The target was dTDP-4-dehydrorhamnose reductase from the Terrabacteria group.

Target sequence: MKILLLGASGYVGGALWQSLSARHTVVGTCSRRAVPGLVTVDLRDEAALCALLGQGFDLVIHAAGLVDLASAEAQPALAHALNVRSVEALRTAVRDTPTKILLLSSDNVFDGTGEVYTEEDPRSPVNVYGRTKCAAEDALLGPGGHLVVRIPLVYGRSPWADRFMARFSGPVTQAQTDVVCAPVYLPSLAPALEELWDRQGLLHFAGAEVVTRFALMSRVAEALRLPTRVVPVRNDDVFASPRRPKRLVLRSVHHGFLGPDVAAALADMASGSTEETT

Starting minibinder sequence: MEEQIRAIFKKYLETGDMQQALHDFFSLMGALIADEGMTTEGLLREMKRINEEEYDSKDVEKLVQAYRLADDGQ

Modelled complex:
Amino acid sequence: MKILLLGASGYVGGALWQSLSARHTVVGTCSRRAVPGLVTVDLRDEAALCALLGQGFDLVIHAAGLVDLASAEAQPALAHALNVRSVEALRTAVRDTPTKILLLSSDNVFDGTGEVYTEEDPRSPVNVYGRTKCAAEDALLGPGGHLVVRIPLVYGRSPWADRFMARFSGPVTQAQTDVVCAPVYLPSLAPALEELWDRQGLLHFAGAEVVTRFALMSRVAEALRLPTRVVPVRNDDVFASPRRPKRLVLRSVHHGFLGPDVAAALADMASGSTEETT
Amino acid sequence: MEEQIRAIFKKYLETGDMQQALHDFFSLMGALIADEGMTTEGLLREMKRINEEEYDSKDVEKLVQAYRLADDGQ
Repeated sequence: MKILLLGASGYVGGALWQSLSARHTVVGTCSRRAVPGLVTVDLRDEAALCALLGQGFDLVIHAAGLVDLASAEAQPALAHALNVRSVEALRTAVRDTPTKILLLSSDNVFDGTGEVYTEEDPRSPVNVYGRTKCAAEDALLGPGGHLVVRIPLVYGRSPWADRFMARFSGPVTQAQTDVVCAPVYLPSLAPALEELWDRQGLLHFAGAEVVTRFALMSRVAEALRLPTRVVPVRNDDVFASPRRPKRLVLRSVHHGFLGPDVAAALADMASGSTEETT
Repeated sequence: MEEQIRAIFKKYLETGDMQQALHDFFSLMGALIADEGMTTEGLLREMKRINEEEYDSKDVEKLVQAYRLADDGQ
């Protein structure tokens, strides 16, 4: 396939770019800061985005946006431009073409009061980021045969912008004991999207194991023998705003496909030591 | 980025308003992510460096620690 990957310079996008480029023709994008092998485009520049789509693609993967909850809360107009307007522009640009859009959405479309969320559960966002993802979904869902895939927290190595491994660069890092999900092992994401991207509508994809952020981070540090000490914190003790949903366990009613559990992911991380991930 | 960090530090030292300073840094972080693909650790490193080189202030150290604690790692 010929794929346009928006946000290829990001944490998730970088891993997708690395994995998918081995099997497909991938044009990856970055923002204003140039990254070797990626095309510079500002997602707020709708004309530039439309011009890029003029090359013709089978699939556009939207893995870009303002994903930090606190930054989105501090800059709601910017979050809307990057997370919503960019999707609206994509849909308009591909309307009369066979090009399919796959949007990566988020478990933050839910308020976190339920035990498990499926595609059949109503959305209940409680922060700006979650609301922008709901609006992006609305811009894409419906006629057109496009795909929305909601994913939870992602963990593992990425070739650049590796914010997950960067958490272990110092002697101490903090992780919440009261924030729960079924996190996705990042190397499993590209194969999962390849399995799912012939579908249309709304899908969830998550890992097999439900864990706290503290348990996940602690098990990573132990399995990789990192010197970093993981310090338990409660989310409400360190974070008054934005509101963070505490329990976001995604499951699917449309497919039985799950990412690996944490033990399997850690075995892969430990055996797959990489020399050039940044 | 450095000028914006300095501006926020100066305003914080003049006002003592921790909540406004945190909001200003999260707003800056959003722009840095959008335009440059910056990381939270990258910004924290520059905040610490500028304080150590130009301010040597315990009040600024407290702000840097508060930012690190408020960052949710999403």

All structures and binding changes described here were predicted by computer, and none was measured in the lab.

The first design carried Leu69→Ile in the binder, and the predicted verdict was weaker binding. Leu69, in helix 4, had rested against the target's Gln174, whereas the isoleucine variant could not be placed reliably. Branching close to the backbone may have suited this helical site poorly.

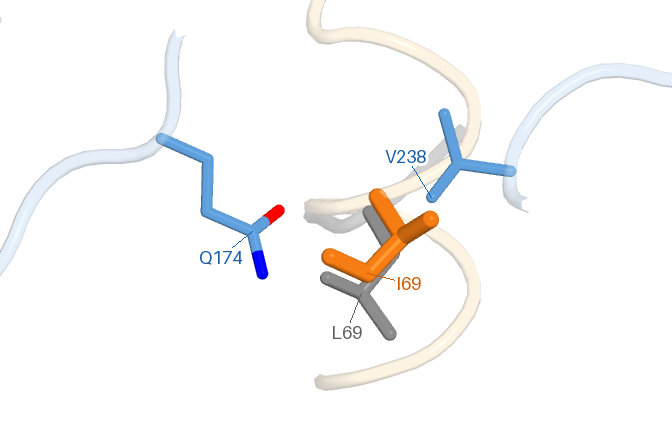
Leu69→Ile laid onto the earlier pose near target Gln174 and Val238, with the old side chain gray, the new one orange and target residues blue. Dashes in these pictures mark polar contacts in a single prediction; the discussion ignores those that don't recur across predictions.

Thr39→Ile, also made on the starting baseline, was a large loss for predicted binding. This loop threonine had only grazed the target's Ala161, and the variant had no dependable pose. So small a contact did not explain the loss, though the loop may have needed a polar residue to hold its shape.

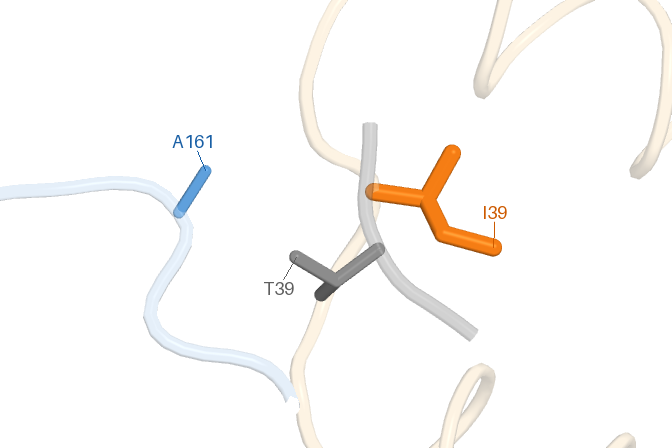
Thr39→Ile laid onto the earlier pose, beside target Ala161.

Introducing Asp35→Asn into helix 2 kept the modelled affinity about the same. The neutral amide gave up a salt bridge to the target's Arg44 but also removed a negative charge near its Asp42, so the effects may have offset each other. A backbone hydrogen bond to target Arg32 remained. The baseline stayed as it was.

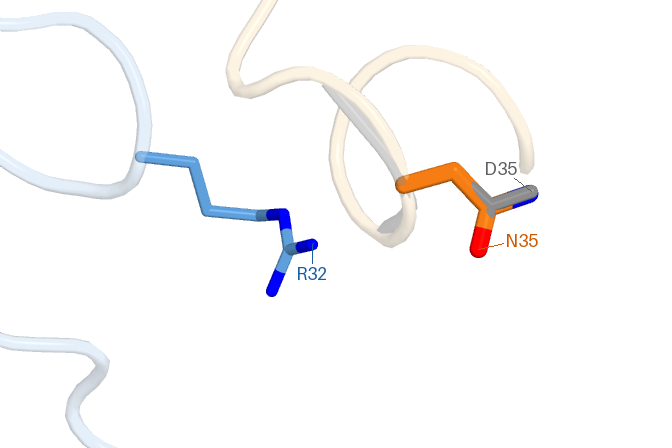
Asp35→Asn near target Arg32, with the old binder laid onto the new pose.

For Ser27→Tyr/Thr39→Ile, predicted affinity was severely compromised. Ser27 in helix 2 had hydrogen-bonded to the target's Gln75, and no trustworthy pose emerged after the change. Because Thr39→Ile had done great harm alone, the tyrosine could not be judged.

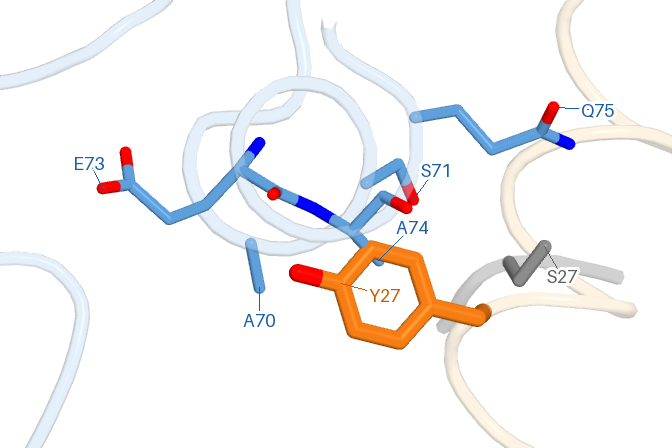
Ser27→Tyr laid onto the earlier pose, with target Ala70, Ser71, Glu73, Ala74 and Gln75.

The computed verdict on Asp71→Ala was improved binding. The aspartate in helix 4 had sat near the target's Asp68, while alanine made no lasting contact, which suggested that relief from charge repulsion was the benefit. Nearby, binder Asp72 lost its salt bridge to target Arg244, and binder Gly73 gained a backbone hydrogen bond to that arginine. This design became the baseline.

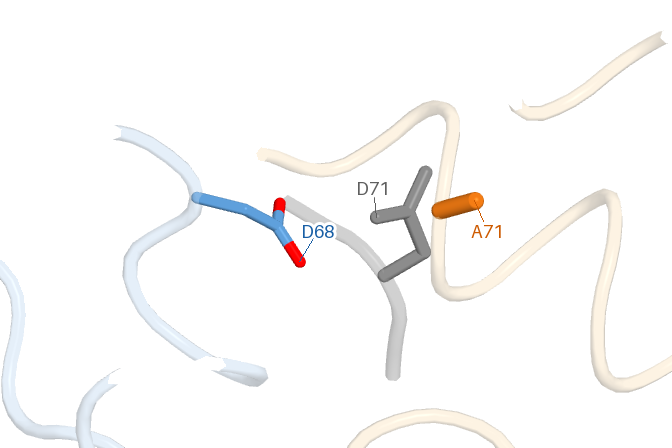
Asp71→Ala beside target Asp68.

Ala34→Thr was a loss for modelled binding. Ala34 in helix 2 had nestled against the target's Leu78, but threonine held no steady contact, perhaps because its hydroxyl suited that greasy surface poorly. The binder shifted, and its Ile33 came away from target Leu66.

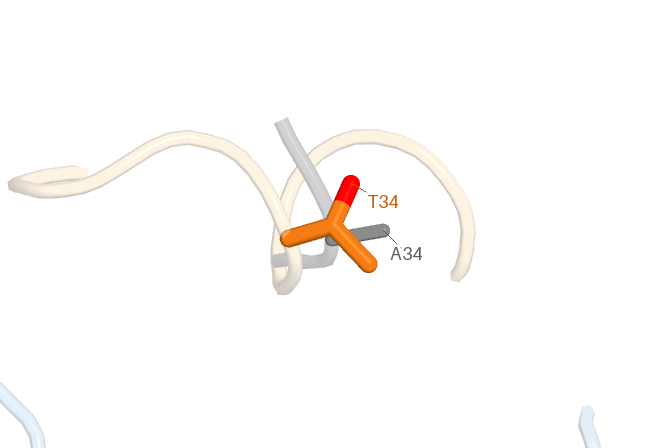
Ala34→Thr, with the old binder laid onto the new pose.

Putting Arg68→Leu into helix 4 lowered the expected affinity. Leucine packed against the target's Ala166 and Arg167, which arginine had merely brushed. However, the pose moved, and binder His23 and Phe26 lost contacts with target Ala74 and Ser71, respectively. Closer packing in one place apparently came at a cost along helix 2.

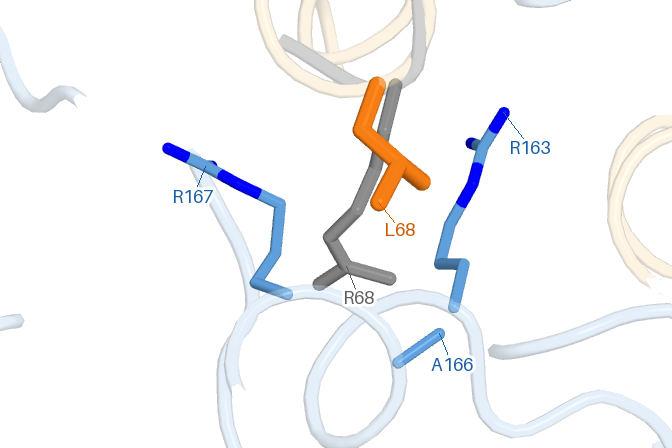
Arg68→Leu near target Arg163, Ala166 and Arg167, with the old binder laid onto the new pose.

With Glu41→Trp, computed affinity was compromised. Glu41 in helix 3 had lain against the target's Ala166, whereas tryptophan only skimmed its Ser169. The rigid ring seemed unable to settle where the flexible side chain had.

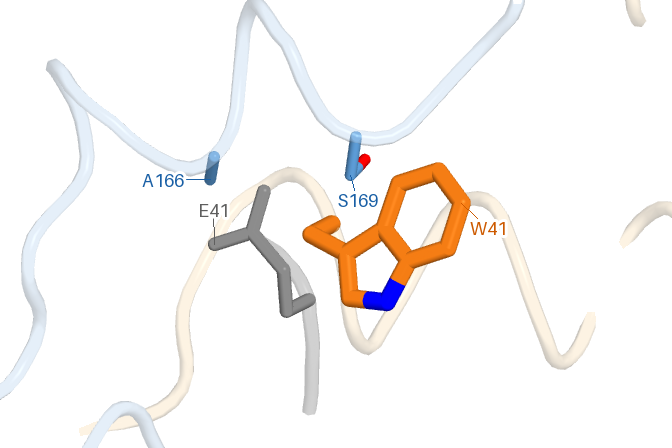
Glu41→Trp with target Ala166 and Ser169.

For Ala34→Ile, the prediction was that binding worsened. Alanine had fitted against the target's Leu78, but the isoleucine design found no convincing placement. Although hydrophobic, isoleucine was possibly too large for the space.

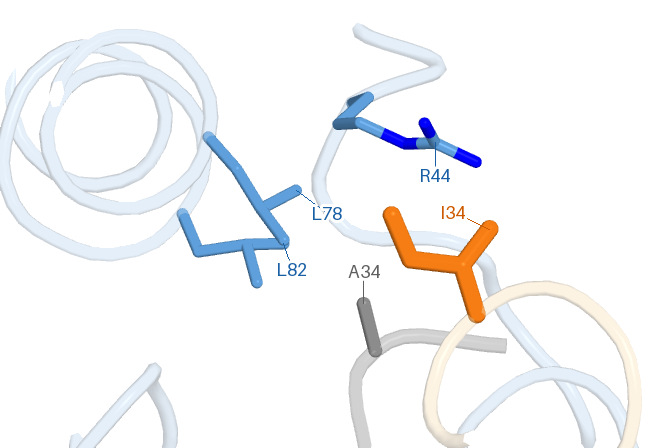
Ala34→Ile with target Arg44, Leu78 and Leu82.

Ala31→Thr was a gain for predicted binding. In helix 2, alanine had scarcely reached the target's Gln75 and Leu78. Threonine formed a hydrogen bond with that glutamine, and pairing a hydroxyl with a nearby amide probably accounted for the gain. The substitution joined Asp71→Ala in the baseline.

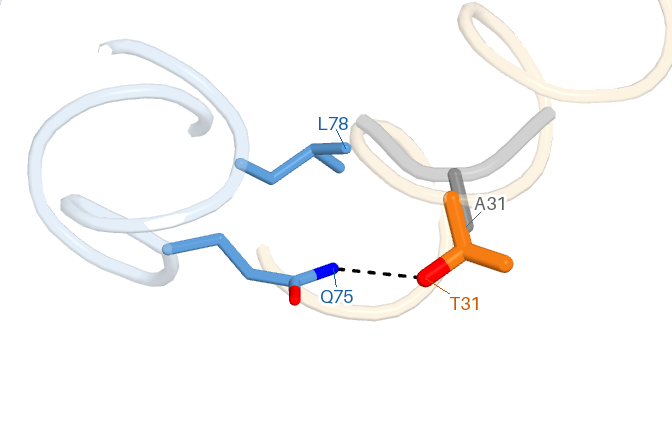
Ala31→Thr with target Gln75 and Leu78.

Introducing Asp35→Thr sharply lowered the modelled affinity. In this baseline, binder Asp35 formed salt bridges with the target's Arg32 and Arg44, and threonine retained only a faint touch on Arg32. Lost charge pairing was a likely contributor. Yet neutral asparagine had been tolerated on the starting baseline, so threonine's branched shape or the changed surroundings may also have mattered.

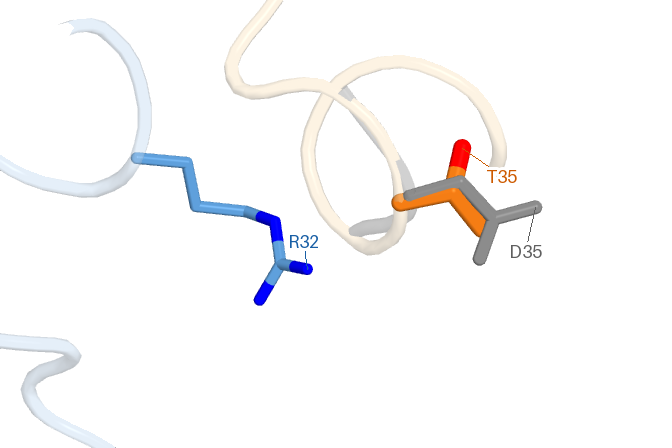
Asp35→Thr near target Arg32, with the old binder laid onto the new pose.

For Ser27→Ala/Glu36→Phe, both in helix 2, expected affinity was essentially unaltered. Alanine preserved the backbone hydrogen bond to the target's Gln75, which needed no serine hydroxyl. Phenylalanine surrendered the glutamate's salt bridge and backbone hydrogen bond to target Arg33, suggesting that these contributed little, although the two substitutions could have compensated for each other. Neither was kept.

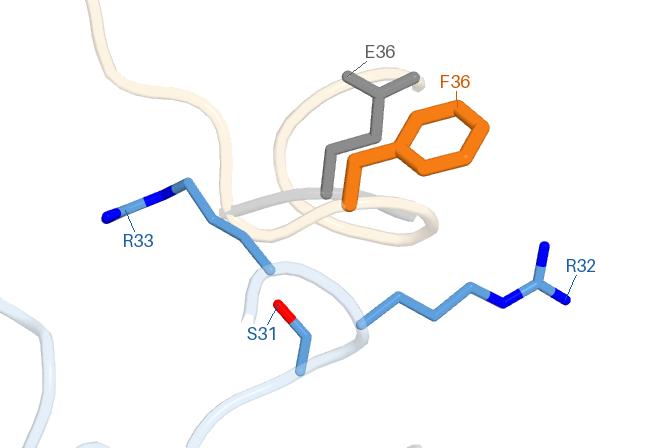
Glu36→Phe with target Ser31, Arg32 and Arg33.

The predicted verdict on Phe26→Gly/Met29→Asn was greatly improved binding. In helix 2, glycine gave up the ring's packing on the target's Ala70 but kept a backbone hydrogen bond to its Ser71. Methionine had hardly met that serine, whereas asparagine hydrogen-bonded to target Asp68. The pose shifted, adding hydrogen bonds from binder Gln19 to the backbone of target Ala240 and Ser241, and from the backbone of binder Gly30 to target Ser71.

Removing bulk may have let the helix reseat while the amide found a polar partner, but neither substitution was tested alone. Both entered the baseline.

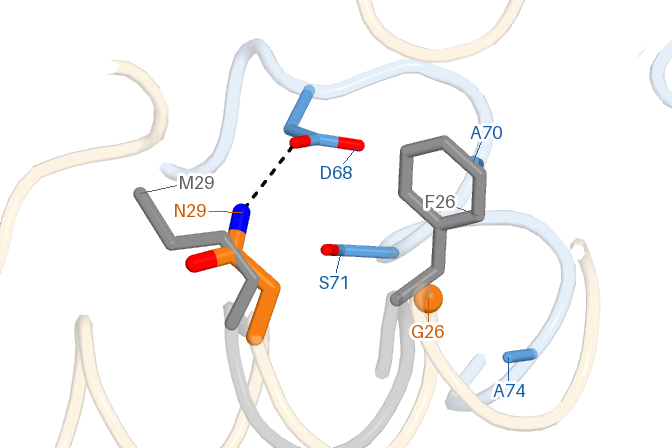
Phe26→Gly/Met29→Asn with target Asp68, Ala70, Ser71 and Ala74.

Ala70→Tyr/Gln74→Tyr was a loss for computed binding. The binder's Tyr70, in helix 4, lay against target Phe239 and Pro242 but lacked the alanine's backbone hydrogen bond to the target's own Ala70. At the binder's tip, Tyr74 lost the glutamine's hydrogen bond to target Ser106 and made only glancing contacts. Binder Gln19 also lost its hydrogen bonds. The two rings together may have disturbed the polar fit.

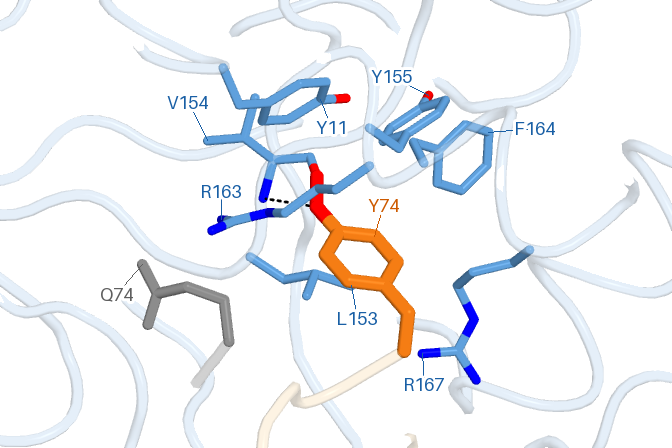
Gln74→Tyr near target residues including Leu153, Arg163 and Arg167, with the old binder laid onto the new pose.

Introducing Gln74→Phe alone left predicted affinity about level, and the baseline stood. The binder's last residue exchanged its hydrogen bond to target Ser106 for packing on target Leu153, apparently an even trade. An aromatic ring was therefore tolerable here.

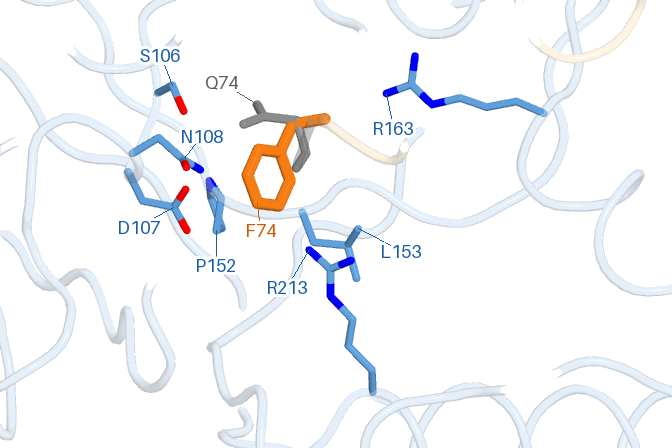
Gln74→Phe among target residues including Ser106, Leu153 and Arg213.

With Ala34→Val, modelled affinity was largely unaltered. Valine kept the contact with target Leu78 and leaned on target Arg44, while binder Asp35 lost its salt bridge to that arginine. Being smaller than isoleucine and less polar than threonine may have helped, although those were tried on an earlier baseline. Alanine was retained.

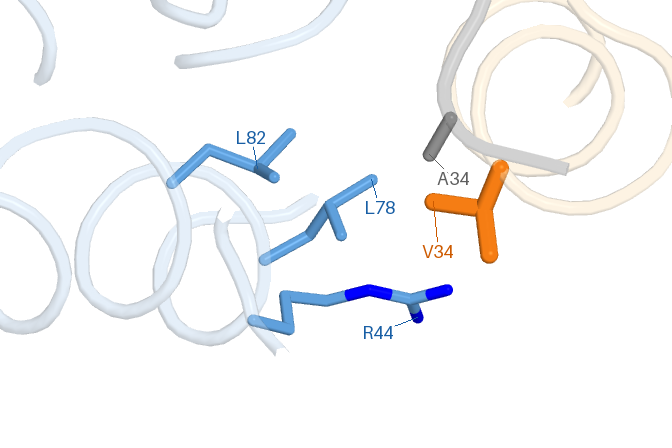
Ala34→Val with target Arg44, Leu78 and Leu82.

For Glu36→Tyr, the computed verdict was that binding held steady. In this baseline the binder's glutamate only brushed target Arg32 and Arg33, and tyrosine did the same, so there seemed little to gain or lose. It was not carried forward.

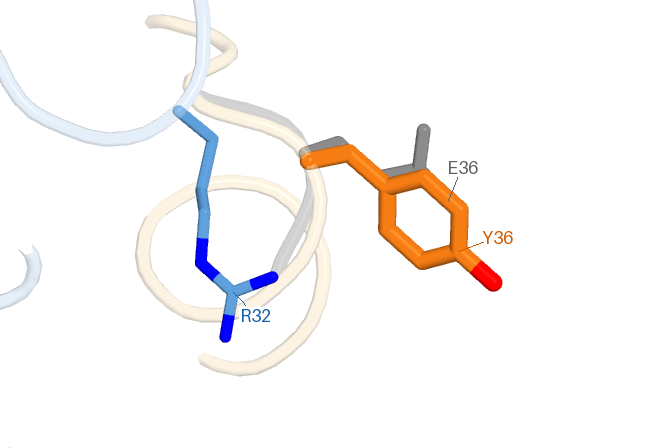
Glu36→Tyr beside target Arg32.

The best design overall was Phe26→Gly/Met29→Asn/Ala31→Thr/Asp71→Ala. It had a confidently modelled interface and was predicted to bind far better than the start.

Its sequence was: MEEQIRAIFKKYLETGDMQQALHDFGSLNGTLIADEGMTTEGLLREMKRINEEEYDSKDVEKLVQAYRLAADGQ

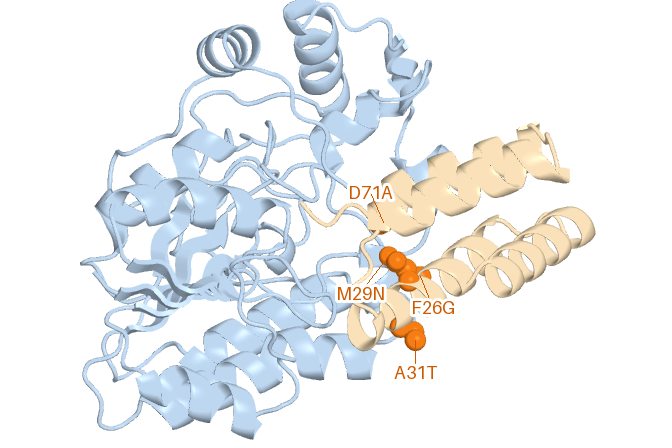
The whole final complex, with the target pale blue, the binder pale orange and side chains that differ from the start as orange spheres.

What the predictions favored against this target was a close fit of mostly small or polar side chains along binder helix 2. Gly26 and Gly30 offered their backbones to target Ser71, Asn29 offered an amide to target Asp68, and Thr31 offered a hydroxyl to target Gln75. Beside these, binder Ile33 and a small nonpolar residue at position 34 covered target Leu66 and Leu78, while binder Asp35 paired with target Arg44. From helix 4 and the tail, Leu69 and Ala70 packed against target Phe239, and Asp72 bridged to target Arg167 and Arg213. Binder positions 36 and 74 allowed more freedom.

The predictions disfavored an acid at binder position 71, close to target Asp68, along with isoleucine at 34, 39 or 69, threonine at 34 or 35, leucine at 68, tryptophan at 41, and tyrosines together at 70 and 74. On the whole, they favored removing repulsion and supplying well-placed hydrogen bonds over adding hydrophobic bulk.